# Substitutions in a nanobody directed at archaeal Lrp

A loop tyrosine, flanked by an arginine-rich helix and a short strand, was the most distinctive residue of this site on the archaeal leucine-responsive regulatory protein (Lrp). All structures and outcomes described here were computed from models of the interface, not measured.

Target sequence: MDEKDRDILNLLIDNSRISNTEIAKVLNVSEGTVRKRIKKMIDEGIIKRFTVETSDNTIDALILVKIDNKKYKEVLQRLRARYYEIYEFSGRIDVAIRIKTDSTDNLNRIVDQIREIEGVVDTDTLIRLQ

Starting nanobody: QVQLVESGGGLVQAGDSLRLSCAASGRISSDGRIAWFRQAPGKEREFVAAIRWSGDYPYYADSVRGRFTISKDNAKNTVNLRMNSLKSEDTAIYYCAAVQPPTGGEVTDSSLYDYWGQGTQVTVSS

Backbone model:
């Protein structure tokens, strides 16, 4: 990824609705060059998706999970099958599961389901405040 | 960027088997998810099964567990749903859906999925 690619990304991060023509004018390059570079960055996974940010009441939480050592692989497999965003750790906590949801009721349901898995020793739920 | 095309639907008798396929054009990361959802007439769309694009971590709705198998065919680069012991309540339009990281939530949540196919009809007569 070179300086021009980085400049294109910065313009898109600021305004993802900016046209290829406008990017080209700002960077003094051809529209074709912009289109080709953006396509390449999408194909290479540098650009994952275009999205919008809204002012919403979405809850963004991390569920920290401690797993019995003897059942670690079994529990991890079940968690990875059911939840999309999960992280493993080498410290006091074994995994963290990121949950974005629109209700505390749904978050509580998910926490309860995780606690019911045989081999889950403890959970702690961190809700992002800011 | 990702287009999904379902195939393999049709009319079958109760107890029969069918195999649905979902072909993806464009790039899906190995930790992306492909799922099957279905919608019967007059009902809400419901989760059927999901798998990571790499071919691991299959997950099934309770109503299909043990009867349906989701798998990745690396040779054809498709995600397949083998449906055995079909029942009349399996009658629905079946949709393939995909999502790429990062996203937080359950694989059963249809709102996670950014890309959807047009659907394929499965009809199970008694």
């Amino acid at each position: 990824m070179d300086e021009k690619d980085r400049d294109i990304l910065n313009l898109l991060i600021d305004n993802s609705r900016i046209s290829n023509t406008e990017i080209a004018k700002v960077l003094n390059v051809s529209e074709g060059t912009v289109r080709k570079r953006i396509k390449k960055m999408i194909d290479e996974g540098i650009i994952k998706r275009f999205t919008v940010e809204t002012s919403d009441n979405t809850i963004d939480a991390l569920i920290l999970v401690k797993i019995d050592n003897k059942k670690y692989k079994e529990v991890l497999q079940r968690l990875r099958a059911r939840y999309y965003e999960i992280y493993e750790f080498s410290g006091r906590i074994d995994v963290a599961i990121r949950i974005k949801t629109d209700s505390t009721d749904n978050l509580n349901r998910i926490v309860d389901q995780i606690r019911e898995i045989e081999g889950v020793v403890d959970t702690d739920t961190l809700i992002r405040l800011q | 960027q990702v287009q999904l095309v379902e195939s393999g639907g049709g009319l079958v008798q109760a107890g029969d088997s069918l195999r649905l396929s979902c072909a993806a054009s464009g790039r899906i990361s190995s930790d992306g998810r492909i799922a099957w959802f279905r919608q019967a007439p007059g009902k809400e769309r419901e989760f059927v099964a999901a798998i990571r694009w790499s071919g691991d971590y299959p997950y099934y709705a309770d109503s299909v567990r043990g009867r349906f198998t989701i798998s990745k065919d690396n040779a054809k680069n498709t995600v397949n749903l083998r449906m055995n012991s079909l029942k009349s309540e399996d009658t629905a339009i079946y949709y393939c859906a995909a999502v790429q990281p990062p996203t937080g939530g359950e694989v059963t949540d249809s709102s996670l999925y950014d890309y959807w196919g047009q659907g394929t009809q499965v009809t199970v007569s008694s």

That tyrosine, target Tyr84, was contacted by the binder's CDR1 and CDR3, while CDR2 lay along target Gln77 to Arg82. Numbering is sequential along each chain rather than by an antibody scheme. Each variant was made from and compared with the reference, the best design up to that point.

## 1. G105M+E106R

In CDR3, Gly105 made a backbone hydrogen bond with target Tyr84. Glu106 formed salt bridges with target Arg82 and Arg109 and packed against Tyr83 and Ile110. In the prediction, G105M+E106R appeared to compromise binding severely. No reliable pose emerged. Placing arginine beside target arginines probably caused repulsion, although methionine may also have contributed.

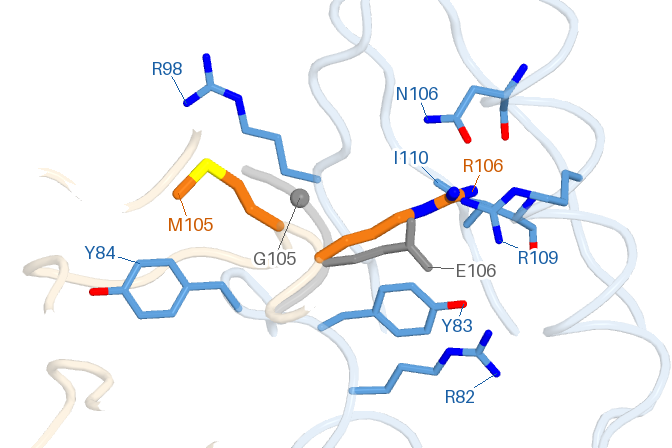
G105M+E106R overlaid on the reference pose near target Arg82, Tyr84 and Arg109, with old side chains gray, new ones orange and target residues blue. The close-ups each come from a single predicted structure, whose polar contacts are dashed; the text follows the consensus of the predictions, so the two can differ.

## 2. E106P

This substitution replaced the arginine-pairing Glu106 alone. The variant showed poorer predicted binding. Proline still packed against target Tyr83 and Ile110 but could not form salt bridges, suggesting that packing alone was insufficient here.

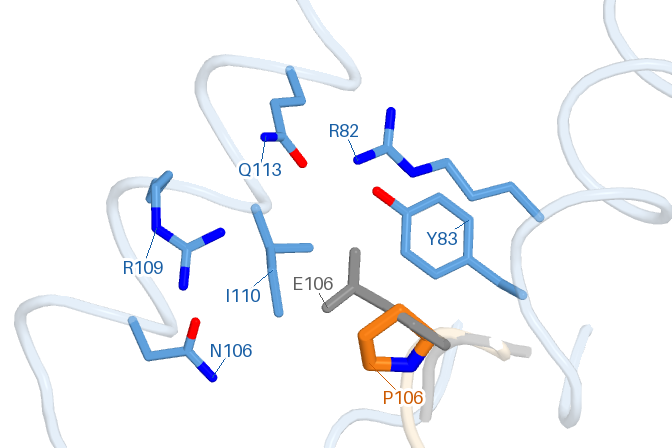
E106P beside target Arg82, Tyr83, Arg109 and Ile110.

## 3. R33N+S110P

Arg33 in CDR1 hydrogen-bonded to the backbone of target Arg80 and Ala81 and packed against Tyr84; Ser110 in CDR3 had no persistent target contact. The modelled result was a probable improvement, and the variant became the reference.

Asn33 kept only the Tyr84 packing, and Pro110 stayed clear of the target. Binder Arg52, previously in a like-charge encounter with target Arg80, now hydrogen-bonded to its backbone and packed against Tyr84. Binder Thr103 gained a backbone hydrogen bond to target Glu85. Removing Arg33 may have made room for Arg52 and eased the crowding of positive charge, but proline's share was not isolated.

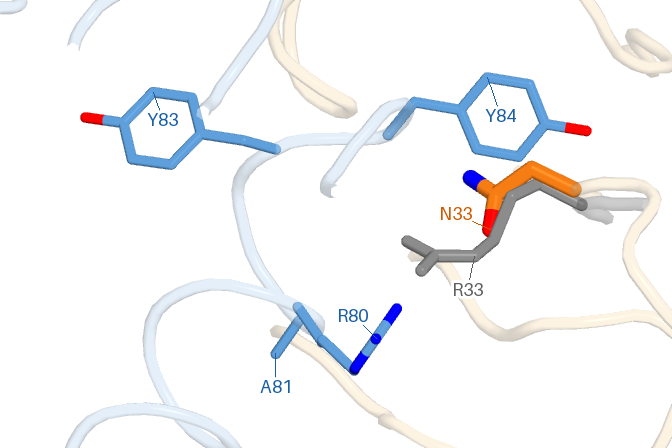
R33N near target Arg80, Ala81 and Tyr84.

## 4. D31L+E106G

Asp31 in CDR1 had a salt bridge with target Lys48 and a backbone hydrogen bond to Tyr84, while Glu106 paired with target Arg82 and Arg109. D31L+E106G was predicted to compromise binding heavily. The binder could not be placed with confidence, plausibly because it had lost acidic partners for a basic surface.

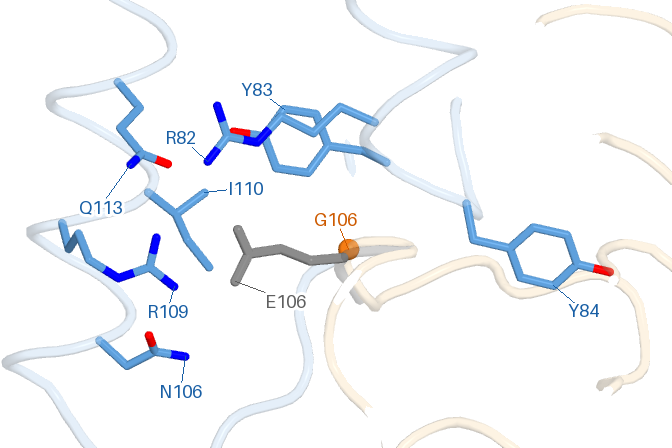
D31L+E106G overlaid on the reference pose, showing position 106 near target Arg82, Tyr83 and Arg109.

## 5. Y59R+V99I

Tyr59 in CDR2 rested on target Ala81 and Arg82, and Val99 in CDR3 on Tyr84. The variant showed much poorer predicted binding. Arg59 kept the packing but brought positive charge close to target Arg82, and Ile99 only grazed Tyr84. Binder Val107 and Leu112 lost contact with target Ala81 and Tyr84, respectively. Repulsion and disturbed packing could each have contributed.

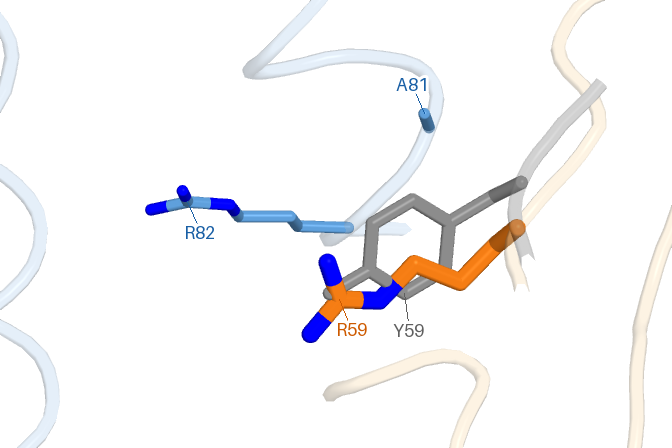
Y59R beside target Ala81 and Arg82.

## 6. T103W

Thr103 in CDR3 packed against target Tyr84 and made a backbone hydrogen bond to Glu85. The computed outcome of T103W was a probable impairment. Tryptophan touched target Tyr83 and Tyr84 but lost the Glu85 bond. Binder Asn33 and Arg52 left Tyr84, and Asp31 traded its hydrogen bond there for packing. Although binder Gly104 gained a backbone bond with target Lys100, the bulky ring apparently displaced more useful contacts than it supplied.

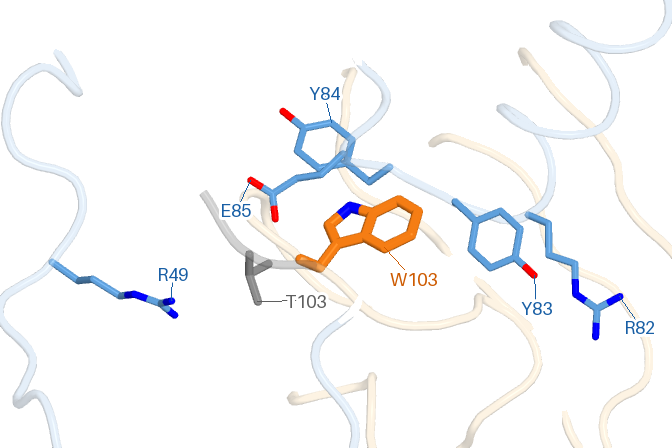
T103W near target Tyr83, Tyr84 and Glu85.

## 7. R27P+T103M

Arg27 in CDR1 lay against target Asp43 and Gly45, and Thr103 engaged Tyr84 and Glu85. In the model, R27P+T103M appeared to weaken binding greatly. Pro27 packed against target Asp43 and Glu44, while Met103 merely brushed Arg49, Tyr84 and Glu85. Binder Pro102 gained packing on target Tyr84 but lost its backbone bond to Arg49. A poorer CDR3 fit or the removal of positive charge from an acidic patch could have been responsible.

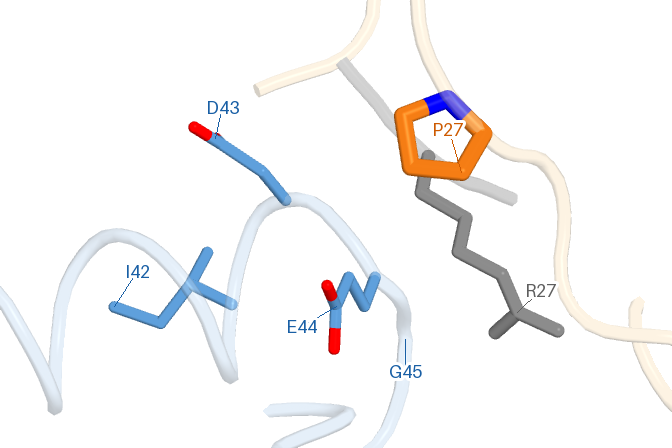
R27P beside target Asp43, Glu44 and Gly45.

## 8. D31N+N33R

Asp31 paired with target Lys48 and hydrogen-bonded to Tyr84, against which Asn33 packed. The variant showed far poorer predicted binding. Neutral Asn31 lost the salt bridge and scarcely reached Tyr84. Arg33 recovered its original bonds, but binder Arg52 gave up its Arg80 backbone bond and Tyr84 packing and again met like charge. This supported the idea that these binder arginines competed, although D31N may account for part of the loss.

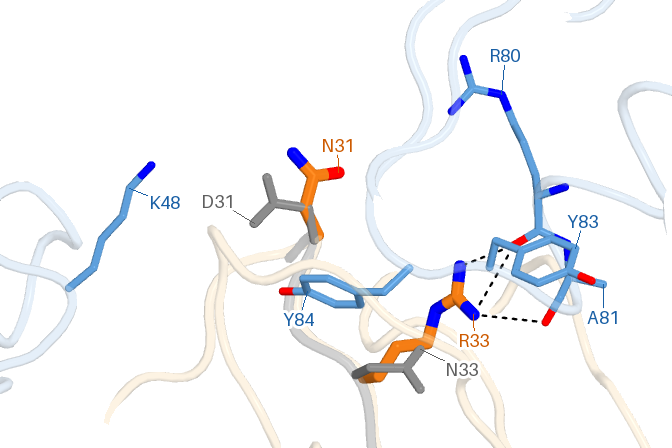
D31N+N33R near target Lys48, Arg80, Ala81 and Tyr84.

## 9. T103I+G105Y

Thr103 contacted target Tyr84 and Glu85, and Gly105 now shared backbone hydrogen bonds with Tyr84 and Arg98. The prediction indicated a probable, large impairment. No dependable pose was found. Larger side chains may have prevented the close backbone approach, but their effects were not separated.

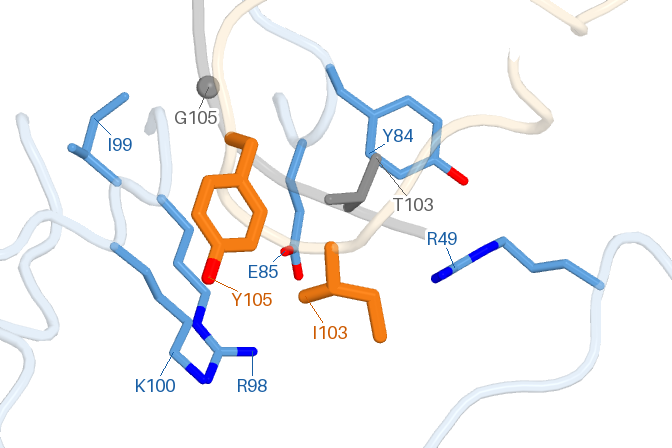
T103I+G105Y near target Tyr84, Glu85 and Arg98.

## 10. E106V+L112W

Glu106 held its salt bridges and its packing on target Tyr83 and Ile110, while Leu112 in CDR3 lay against Tyr84. E106V+L112W was predicted to compromise binding markedly. The binder shifted, with Val106 retaining only target Tyr83 and Trp112 resting on Lys100. Backbone bonds to target Arg49 and Glu85 also disappeared. Lost charge pairing and added bulk were both plausible causes.

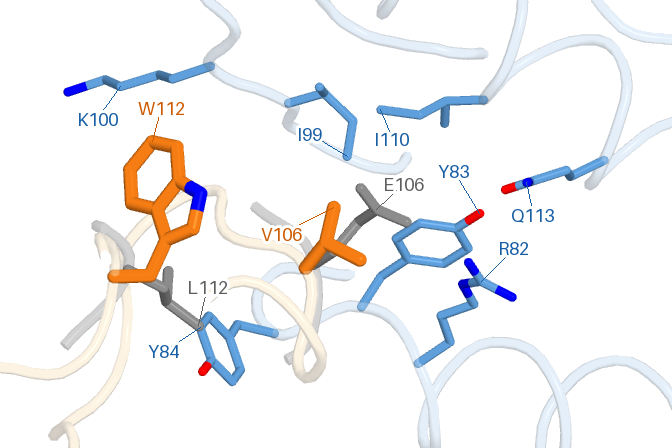
E106V+L112W near target Arg82, Tyr83, Tyr84 and Lys100.

## 11. P101V+G104R

In CDR3, Pro101 packed against target Tyr84, and Gly104 made a backbone hydrogen bond to Glu85. The variant showed much poorer predicted binding. Its placement was too uncertain to assign contacts. Arginine may have suited neither the loop's shape nor the nearby target Arg98 and Lys100, though valine could not be excluded as a cause.

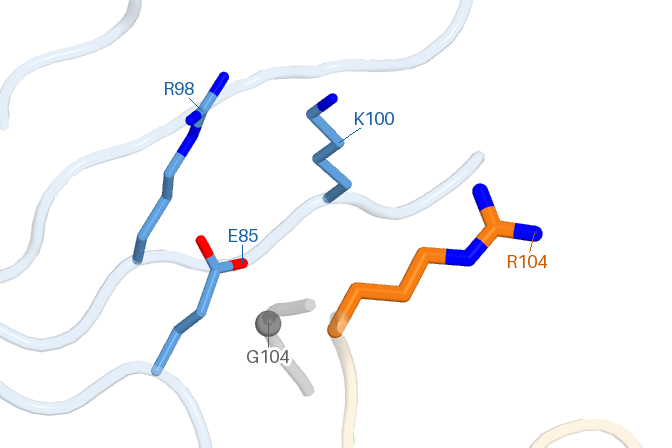
G104R near target Glu85, Arg98 and Lys100.

## 12. E106S

Serine replaced Glu106, the partner of target Arg82, Tyr83, Arg109 and Ile110. The modelled outcome was a probable, severe impairment. Ser106 kept only the Tyr83 contact. Binder Val99 and Pro101 came off target Tyr84, while Pro102 moved onto it and lost its bond to Arg49. Proline at position 106 had retained Ile110 and cost less, suggesting that glutamate supplied useful packing as well as charge.

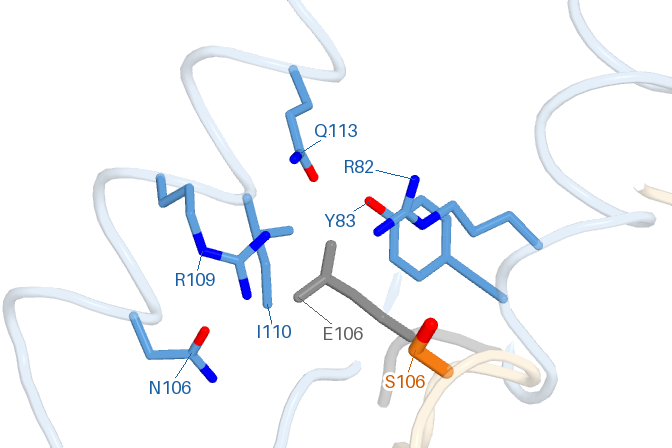
E106S beside target Arg82, Tyr83, Arg109 and Ile110.

## 13. P101G

Pro101 lay against target Tyr84. In the prediction, P101G appeared to boost binding, and it was carried forward. Gly101 made a backbone hydrogen bond to Tyr84, while binder Gln100 lost its backbone bond to target Arg49. Unlike proline, glycine has a free amide NH and considerable flexibility, either of which may have allowed a better fit.

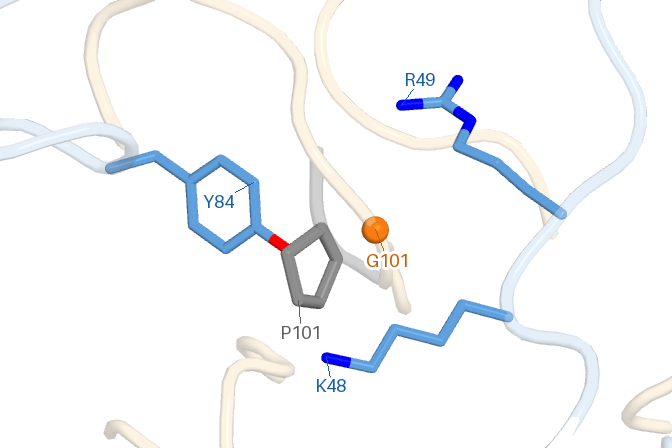
P101G near target Lys48, Arg49 and Tyr84.

## 14. G32A+T103S

Gly32 in CDR1 only grazed target Tyr84. Thr103 now packed against target Arg49 and Tyr84 and kept its backbone bond to Glu85. The variant showed better predicted binding and became the reference.

Ala32 remained marginal, and Ser103 preserved the Tyr84 and Glu85 contacts but not the Arg49 packing. Binder Asp31 and Gly104 lost backbone bonds to target Tyr84 and Glu85, respectively. The contacts did not explain the gain, and neither substitution was tested alone.

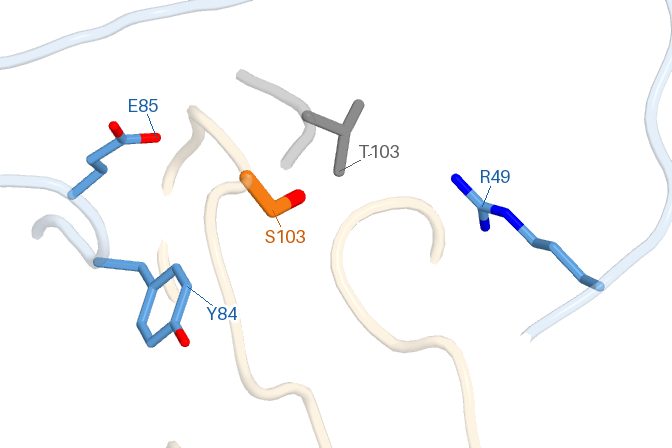
T103S near target Arg49, Tyr84 and Glu85.

## 15. S103W+G105E

Ser103 engaged target Tyr84 and Glu85, and Gly105 was bonded to the backbone of Tyr84 and Arg98. The computed result was a probable, large impairment. The pose moved, with Trp103 keeping only Tyr84 and Glu105 making just glancing contact with target Arg82 and Lys100. Binder Asp31 and Pro102 gained contacts with Tyr84, but Asn33 and Arg52 lost theirs. Even on this basic surface, an added acid apparently could not offset the lost backbone pairing.

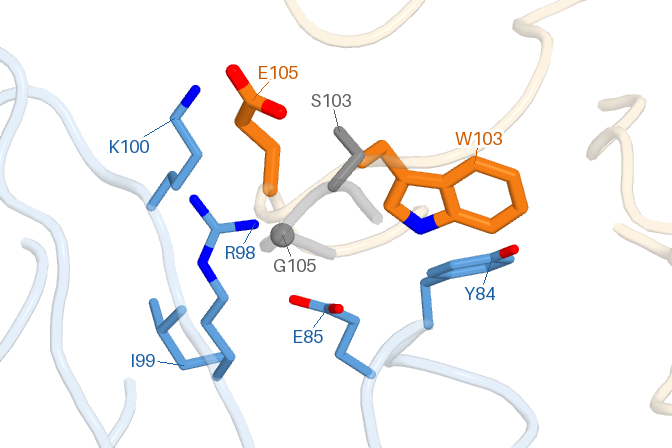
S103W+G105E near target Tyr84, Glu85, Arg98 and Lys100.

## 16. Y57V+P102N

Tyr57 in CDR2 spanned target Gln77, Arg80 and Ala81, whereas Pro102 in CDR3 hardly touched Glu85. In the model, Y57V+P102N appeared to compromise binding. Val57 no longer reached Gln77, and Asn102 only brushed target Glu85, Arg98 and Lys100. Binder Asp56 gained a salt bridge with target Arg80, which perhaps did not compensate for reduced helix coverage or a looser CDR3.

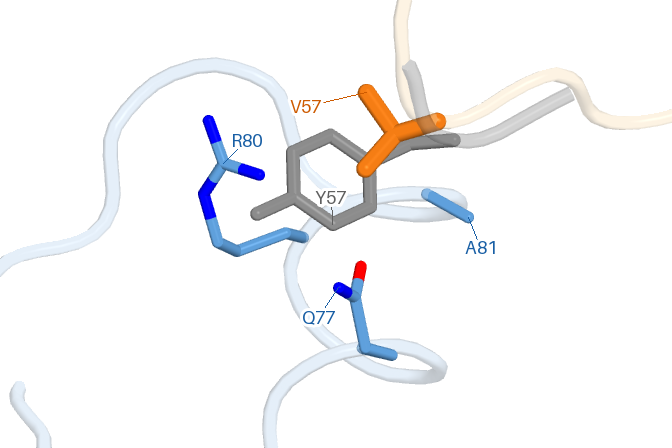
Y57V beside target Gln77, Arg80 and Ala81.

## Final design

The best design was variant 14, carrying G32A+R33N+P101G+T103S+S110P. Its interface was modelled with confidence, and its predicted binding was far better than that of the starting nanobody.

Final sequence: QVQLVESGGGLVQAGDSLRLSCAASGRISSDANIAWFRQAPGKEREFVAAIRWSGDYPYYADSVRGRFTISKDNAKNTVNLRMNSLKSEDTAIYYCAAVQGPSGGEVTDPSLYDYWGQGTQVTVSS

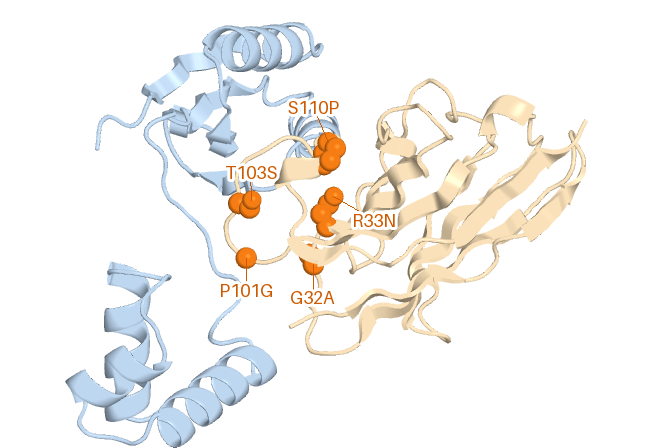
The final complex, with the target pale blue, the binder pale orange and side chains that differ from the start as orange spheres.

## What the predictions favored

The predictions favored surrounding target Tyr84 with side-chain packing from binder Asn33, Arg52, Val99, Ser103 and Leu112, and with backbone bonds from glycines at 101 and 105. Small residues suited this stretch of CDR3, where Ser103 also bonded to target Glu85 and Gly105 to Arg98.

Glutamate at binder position 106 was preferred to every alternative tried, pairing with target Arg109 and packing against Tyr83 and Ile110. Binder Asp114 supplied another acid opposite target Arg49. Tyrosines at binder positions 57 and 59 covered the helix from target Gln77 to Arg82, with Val107 adding packing and a backbone bond to Arg82. Binder Arg52 was accommodated by bonding to the backbone of target Arg80, Tyr83 and Tyr84.

The predictions argued most directly against removing Glu106 or placing tryptophan at 103. Paired substitutions also cautioned against enlarging binder positions 103 to 105 or 112, shortening Tyr57, neutralizing Asp31, and placing arginine at 33 or 59, close to the target's own arginines.